Student: How does a small protein grip a surface where greasy side chains lie beside charged ones? That is the problem at this site on the epsilon subunit of DNA polymerase III from Erwiniaceae.

The target is: MISSVATCRAKKWVEKQMVIIDTETTGLGDDAEIIEVAALRCDGKIMLNTLVKPLKPIPVSATAIHGITNEMIANAPSWPEVIGQLILAAGSDDFLAYNSAFDARLIKQTTYEHYGVISVLFERFHERHCCVMDAYAMYRGIKKGDGYKKHKLIDAAEHEGVVIEGSAHRALSDCLLTLELIKVMAKGDGHE

The starting 64-residue minibinder is: MTERQRMYARGLGYVIFLFYLNGMSEEEAYREGKEYFMEEYGVSEEEADEAVETVRKMVEEARQ

This is the structural model for those sequences.
């Protein structure tokens, strides 16, 4: 059953103490930069939680989503001052993220903006990811086209009864929510 | 962050790039880190040794 595949993956993620990453950004496009990053190990240890000063100002439309303002990041570390800690936090395994292709892309393009083409070996880091959203889609098992229906993080949390206090759209909060979904999947009581 | 803390954080990134991602031995990566501090920040050899030791402690603490 497809839900048992998701359960098996979630159990391995917890057993290996893999690290969940979440980012907030200046936007969704190819000129966007990371402005917040959190890394949370599956045992609940916060490995990193920091704002990041971008090269370009945060547009109002991004602030409307996550609440992060240009004043808040004025004295934050820049990406070169964060990426080492992020790589060290994630360790030798793939990182986990909810819709991880987005975070992988943002890590790549933010790194490229600061390091240029010398980022090829950093590219190996951002290519090593596992998507919790894809696993949760299999856990729910609702067919859609050639795959399974994807669920927004907030909708998945509501469906599973995961309580979220405080600031949605902030990196650590979304990491904590993602961890709770991993735990739900790992318990594996079978949604069919 | 102080300017010195920013220097250490950038040095950490450089060293981590070398041994986690490029497969360099840790000892080689720390030697390259020392050269990085001297070349990029113009610090003395003695100051670079102190910076490398700080970065080494950061790595060790993260492993605990």
């Amino acid at each position: 059953m497809i839900s048992s595949v998701a359960t098996c993956r979630a159990k391995k993620w917890v057993e290996k103490q893999m690290v969940i990453i979440d980012t907030e950004t200046t936007g969704l496009g190819d000129d966007a930069e990371i402005i917040e990053v959190a890394a949370l190990r599956c045992d609940g240890k916060i490995m990193l939680n920091t704002l990041v000063k971008p090269l370009k100002p945060i547009p109002v439309s991004a602030t409307a989503i996550h609440g992060i303002t240009n004043e808040m990041i004025a004295n934050a570390p820049s990406w070169p001052e964060v990426i080492g800690q992020l790589i060290l936090a994630a360790g030798s395994d793939d990182f986990l993220a909810y819709n991880s292709a987005f975070d992988a892309r943002l890590i790549k393009q933010t790194t490229y903006e600061h390091y240029g083409v010398i980022s090829v070996l950093f590219e190996r880091f951002h290519e090593r990811h596992c998507c919790v959203m894809d696993a949760y889609a299999m856990y729910r098992g609702i067919k859609k086209g050639d795959g399974y229906k994807k669920h927004k993080l907030i909708d998945a949390a509501e469906h599973e009864g995961v309580v979220i206090e405080g600031s949605a759209h902030r990196a650590l909060s979304d990491c904590l929510l993602t961890l709770e979904l991993i735990k739900v999947m790992a318990k594996g009581d079978g949604h069919e | 962050m102080t300017e010195r803390q920013r220097m250490y954080a950038r040095g950490l990134g450089y060293v981590i790039f070398l041994f986690y991602l490029n497969g360099m031995s840790e000892e080689e990566a720390y030697r390259e880190g020392k050269e990085y501090f001297m070349e990029e920040y113009g610090v003395s050899e003695e100051e670079a040794d102190e910076a490398v030791e700080t970065v080494r402690k950061m790595v060790e603490e993260a492993r605990q």

Tutor: Its first helix lies across the target's charged Glu81 and nonpolar Ile87, Leu88, Leu121 and Phe122, while its third also reaches Leu88. All structures and binding outcomes here are computed, with no measurement to confirm them. Each variant is made from and compared with the reference, the best design so far.

Student: Could p.Leu21Lys give the binder a tighter hold?

Tutor: No, a far looser hold is predicted. Leu21, on the binder's first helix, rests against the target's Phe122 and hydrogen-bonds through its backbone to Arg124. With lysine, no reliable bound arrangement emerges. A positive charge probably suits neither the aromatic ring nor the nearby arginine.

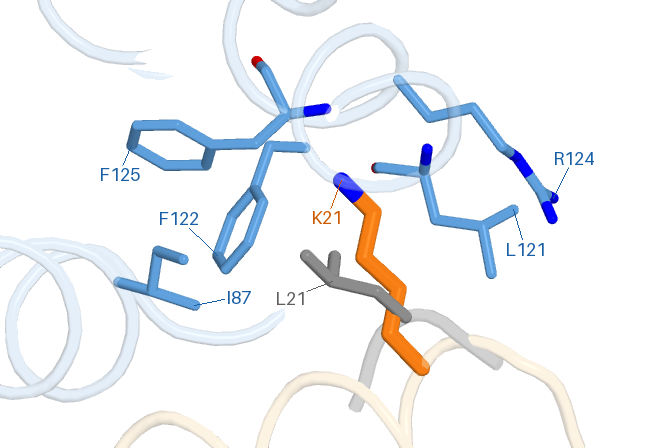
The p.Leu21Lys variant is overlaid on the reference pose near target Phe122 and Arg124, with the old side chain gray, the new orange and target residues blue. Dashes in these pictures mark polar contacts in a single prediction; only those that persist from model to model count as bonds in the text.

Student: What happens to affinity with p.Arg10Glu and p.Gly13Gln together?

Tutor: Predicted affinity falls sharply. In the first helix, Arg10 forms a salt bridge with the target's Glu81, hydrogen-bonds to Ser78 and lies against Pro80, while Gly13 grazes the target's Gly84. The variant has no dependable placement. Glutamate may repel Glu81 and glutamine may crowd Gly84, but this pair cannot separate those effects.

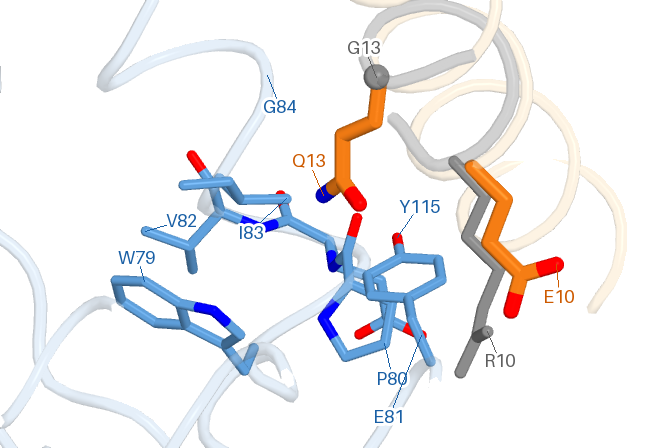
Changes p.Arg10Glu and p.Gly13Gln are overlaid on the reference pose near target Pro80, Glu81 and Gly84.

Student: How does p.Arg10Tyr fare against the reference?

Tutor: It fares much worse in the prediction, and its position on the target is uncertain. Tyrosine offers bulk and a hydroxyl, but cannot replace the salt bridge to the target's Glu81, which suggests that charge matters here.

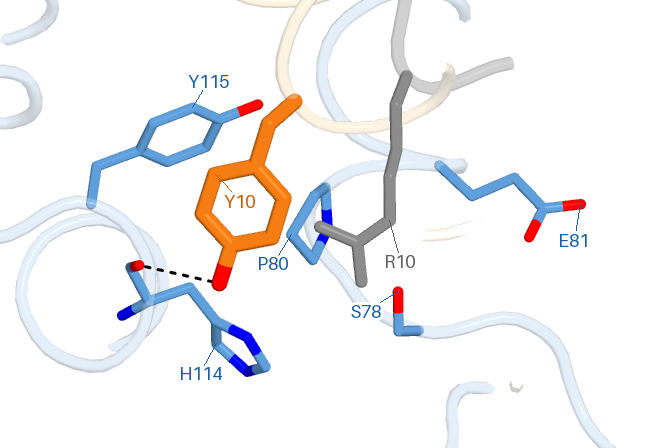
Change p.Arg10Tyr is shown with target Ser78, Pro80 and Glu81.

Student: Is the variant with p.Phe17Ala and p.Asn22Glu a poorer binder?

Tutor: No, it is predicted to bind better and becomes the reference. On the first helix, Ala17 keeps phenylalanine's contacts with the target's Leu121 and Phe122, and Glu22 rests on Leu121, which asparagine only brushed. The binder's Tyr14 gains contact with Leu121, and its Leu21 with Ile87 and Arg124, although its Arg6 loses a hydrogen bond to the target's Asn75 backbone. Removing the ring may let the helix settle closer, but neither change can be credited alone.

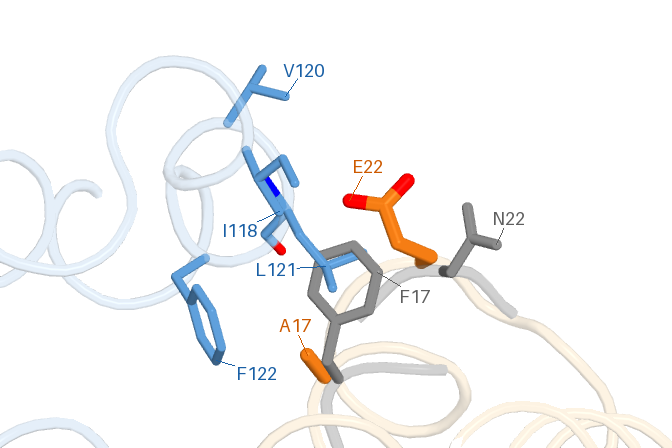
Changes p.Phe17Ala and p.Asn22Glu are shown with target Leu121 and Phe122.

Student: Could p.Met1Gln tighten the hold?

Tutor: No, the modelled hold is looser. Met1, at the binder's tip, lies against the target's Pro77, whereas glutamine only skims Pro77 and Glu81. A polar amide is probably a poorer partner for proline's nonpolar ring.

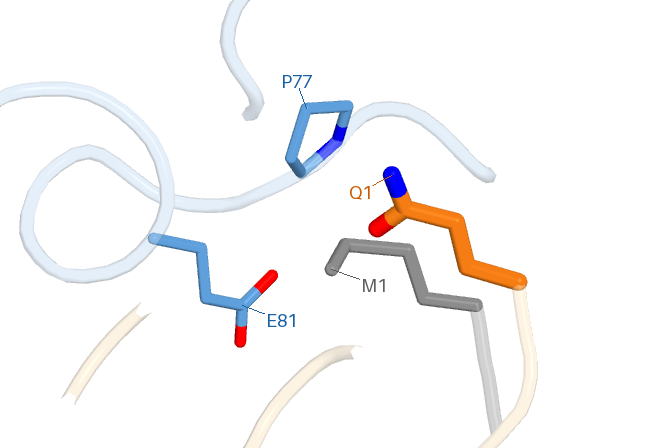
Change p.Met1Gln is shown with target Pro77 and Glu81.

Student: What do p.Met24Leu and p.Ala62Phe do to affinity?

Tutor: Predicted affinity rises, and both changes enter the reference. Binder position 24, in a loop, makes no lasting target contact with either residue. On the third helix, Ala62 reached only the target's Leu88, while Phe62 spans Met47, Gln85, Leu88 and Ala89. Covering this largely nonpolar patch is the likelier explanation, though the two changes are not separated.

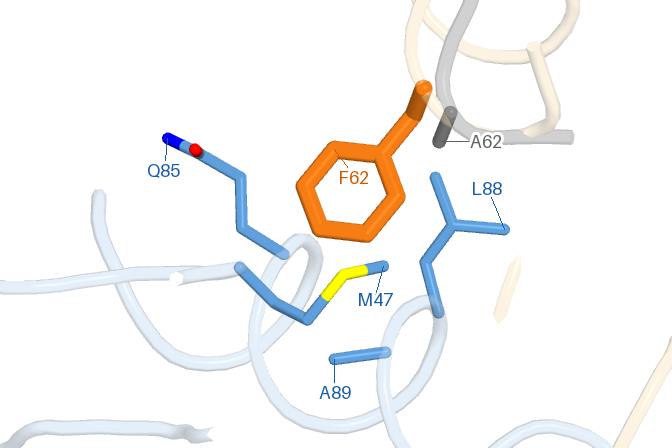
Change p.Ala62Phe is shown with target Met47, Gln85, Leu88 and Ala89.

Student: How does the variant with p.Leu21His and p.Arg63Leu compare?

Tutor: It is predicted to fare far worse, with no convincing bound structure. In the reference, the binder's Leu21 nestles among the target's Ile87, Phe122, Arg124 and Phe125, while Arg63, on the third helix, hardly reaches Leu88. Polar histidine in that mostly greasy cluster is the stronger suspect, but either change could contribute.

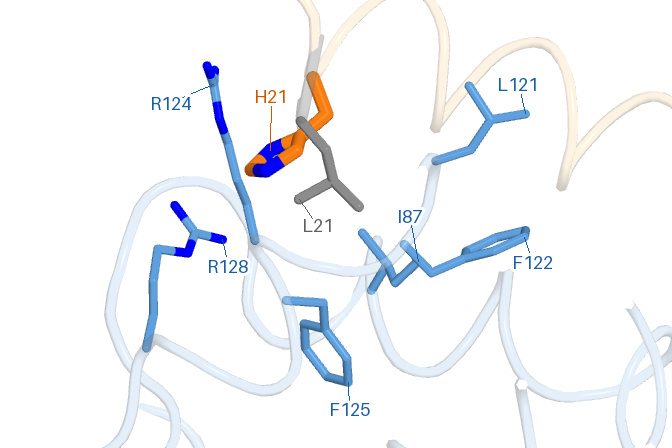
Change p.Leu21His is overlaid on the reference pose near target Ile87, Phe122, Arg124 and Phe125.

Student: Do p.Ala9Lys and p.Phe62Asn make a poorer binder?

Tutor: Yes, a much poorer one by prediction. Lys9, on the first helix, touches the target's Glu81 as alanine did, without forming a salt bridge. Asn62 touches the target's Leu88 and hydrogen-bonds to its backbone, but gives up Met47, Gln85 and Ala89. The binder's Val59 also loses Leu88. One hydrogen bond seemingly cannot repay the lost packing, though lysine may share the blame.

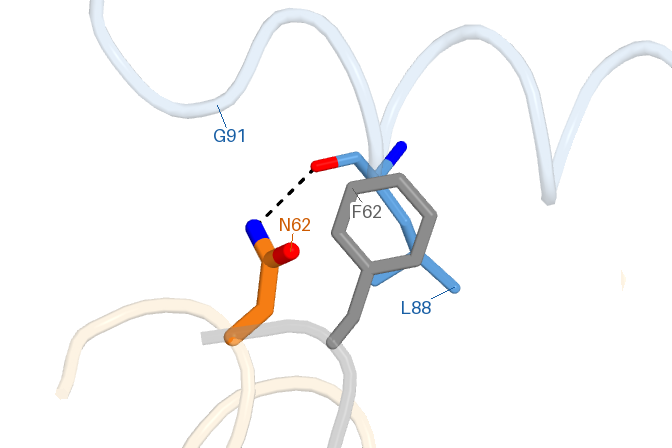
Change p.Phe62Asn is shown near target Leu88 and Gly91, with the old binder overlaid on the new pose.

Student: Could p.Arg10Ile with p.Phe62Ser strengthen the grip?

Tutor: No, the computed grip is far weaker, and no trustworthy pose remains. Isoleucine cannot make arginine's polar bonds to the target's Ser78 and Glu81, and serine is too small to cover the patch from Met47 to Ala89. Either loss might be enough.

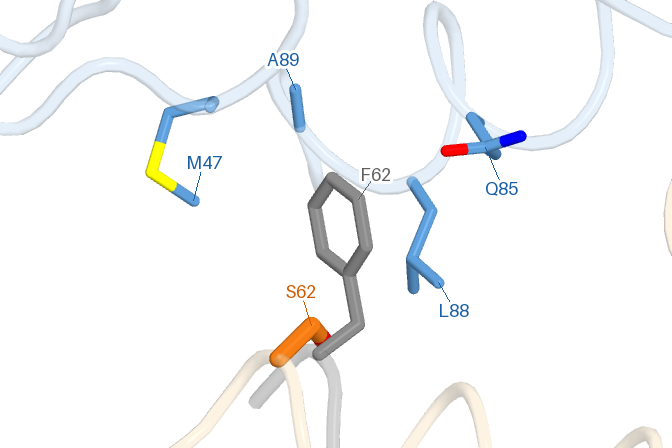
Change p.Phe62Ser is overlaid on the reference pose near target Met47, Gln85, Leu88 and Ala89.

Student: What happens to affinity with p.Tyr36Ile?

Tutor: It is expected to fall. Position 36, on the binder's second helix, has no persistent target contact before or after. Yet the binder's Arg10 loses its bonds to Ser78 and Glu81, and its Tyr20 loses Ile87, while its Tyr14 gains the target's Tyr115. Local contacts don't explain this; altered packing within the binder may shift the first helix.

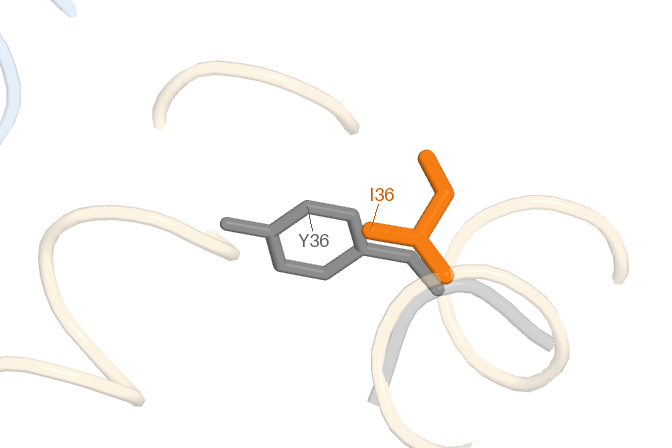
Change p.Tyr36Ile is shown with no target residue near enough to draw.

Student: How does p.Val59Met fare?

Tutor: Far worse, according to the prediction. Val59, on the third helix, sits against the target's Leu88, which the longer methionine scarcely meets. The binder's Ile16 gains Gly84, but its Leu12 loses that contact, its Met1 leaves Pro77, and its Arg10 loses the hydrogen bond to Ser78. The extra length probably disturbs how the binder sits.

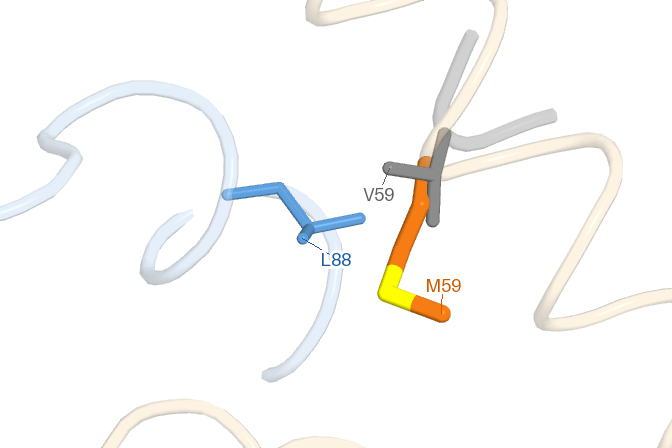
Change p.Val59Met is shown with target Leu88.

Student: Is the variant with p.Arg10Tyr and p.Leu21Arg a poorer binder?

Tutor: Yes, it is predicted to be far poorer, and cannot be placed with confidence. Tyr10 again removes the charge facing the target's Glu81, while Arg21 brings charge to the cluster around Phe122 and Phe125. Tyrosine alone already gave a large predicted loss, so this says little about arginine at 21.

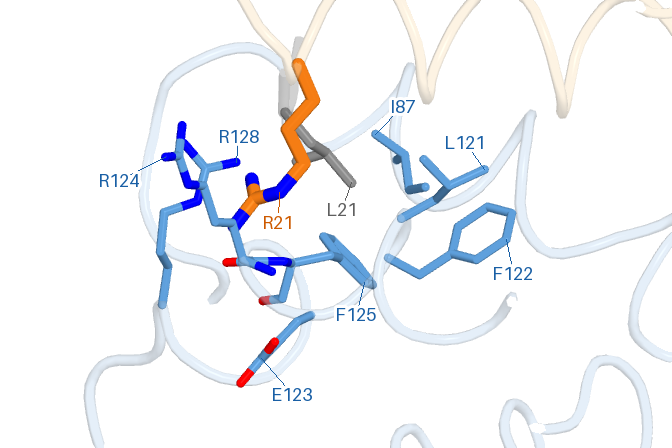
Change p.Leu21Arg is overlaid on the reference pose near target Phe122, Arg124 and Phe125.

Student: Could p.Ile16Thr with p.Leu21Ile give a tighter hold?

Tutor: No, a looser hold is expected. Thr16, on the first helix, keeps isoleucine's contacts with the target's Ile87 and Leu88. Ile21 still meets Phe122, Arg124 and Phe125, but loses Ile87 and the backbone hydrogen bond to Arg124. Isoleucine's branching may fit less well than leucine's, or threonine's hydroxyl may be unwelcome on a greasy surface.

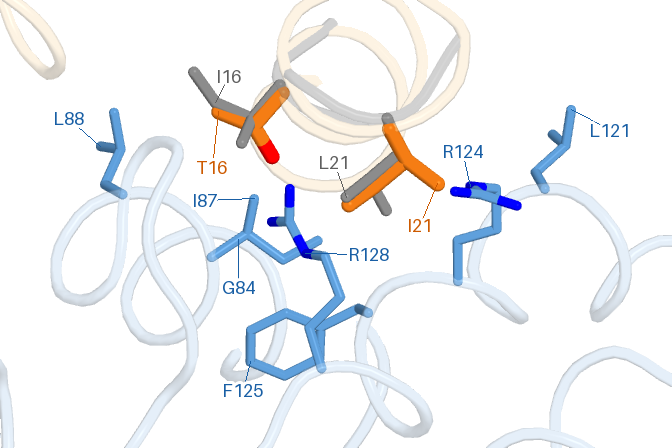
Changes p.Ile16Thr and p.Leu21Ile are shown with target Ile87, Leu88, Arg124 and Phe125.

Student: What does p.Ile16Ala do to affinity?

Tutor: Computed affinity rises, making this the reference. Alanine still touches the target's Ile87 and Leu88, and the binder's Leu12 gains contact with Leu88. A small nonpolar side chain may allow a snugger fit than the branched isoleucine or threonine.

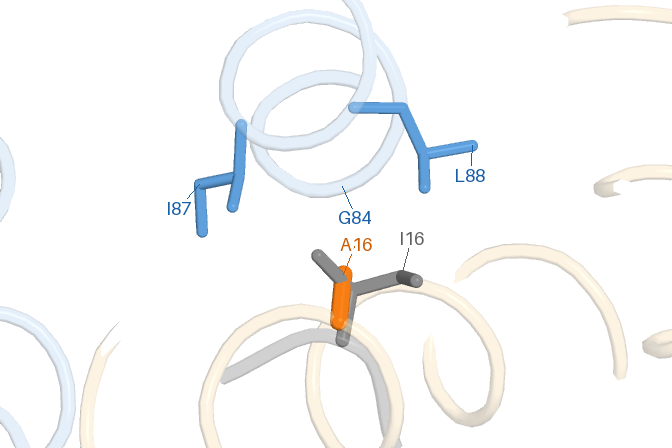
Change p.Ile16Ala is shown with target Gly84, Ile87 and Leu88.

Student: How does p.Leu18Pro compare with that reference?

Tutor: It fares much worse in the model, without a credible binding pose. Leu18 only brushes the target's Leu121, so little direct contact is at stake. Proline, however, cannot donate a backbone hydrogen bond, and probably distorts the first helix, which carries most of the interface.

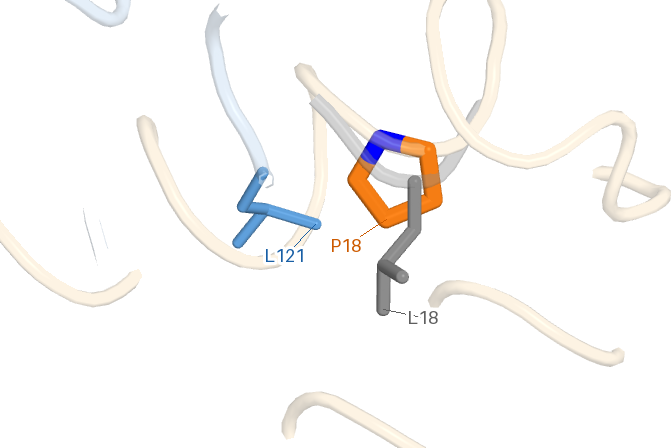
Change p.Leu18Pro is overlaid on the reference pose near target Leu121.

Student: Is p.Arg10Glu alone a poorer binder?

Tutor: Yes, far poorer by prediction. Glu10 keeps contact with the target's Pro80 but loses both Ser78 and Glu81. The binder's Met1 also leaves Pro77, its Phe62 leaves Ala89, and its Gln64 loses a backbone hydrogen bond to Lys45. Charge reversal is thus sufficient for a large loss, presumably because repulsion replaces the salt bridge.

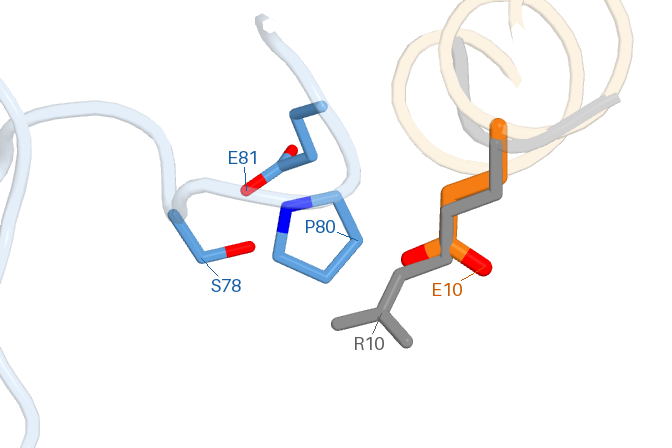
Change p.Arg10Glu is shown with target Ser78, Pro80 and Glu81.

Student: Which design comes out best overall?

Tutor: The one combining p.Ile16Ala, p.Phe17Ala, p.Asn22Glu, p.Met24Leu and p.Ala62Phe. It is predicted to bind far better than the start, with a confidently modelled interface.

Its sequence is: MTERQRMYARGLGYVAALFYLEGLSEEEAYREGKEYFMEEYGVSEEEADEAVETVRKMVEEFRQ

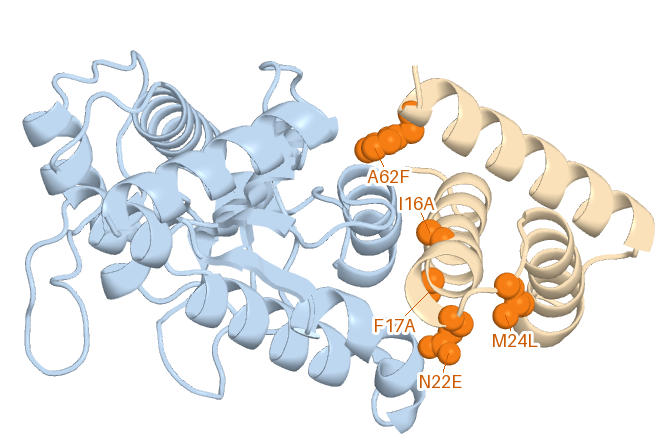
The final complex has the target pale blue, the binder pale orange and side chains differing from the start as orange spheres.

Student: So what does this target want from a binder?

Tutor: The predictions favor positive charge at one end of the first helix and well-fitted nonpolar packing along the rest. The binder's Arg6 and Arg10 pair with the target's Glu81, and every variant replacing Arg10 does far worse. Leucine suits position 21, among the target's Ile87, Phe122 and Phe125. Between them, small is favored: alanine at 16 and, less certainly, at 17, which arrives together with Glu22.

Around the target's Leu88, the predictions favor compact valine at binder position 59 and probably an aromatic ring at 62, while Met1 covers the target's Pro77. They argue against charge at 21, small polar residues at 62, extra length at 59, proline within the first helix, and replacing Tyr36 with isoleucine, even though it lies away from the target.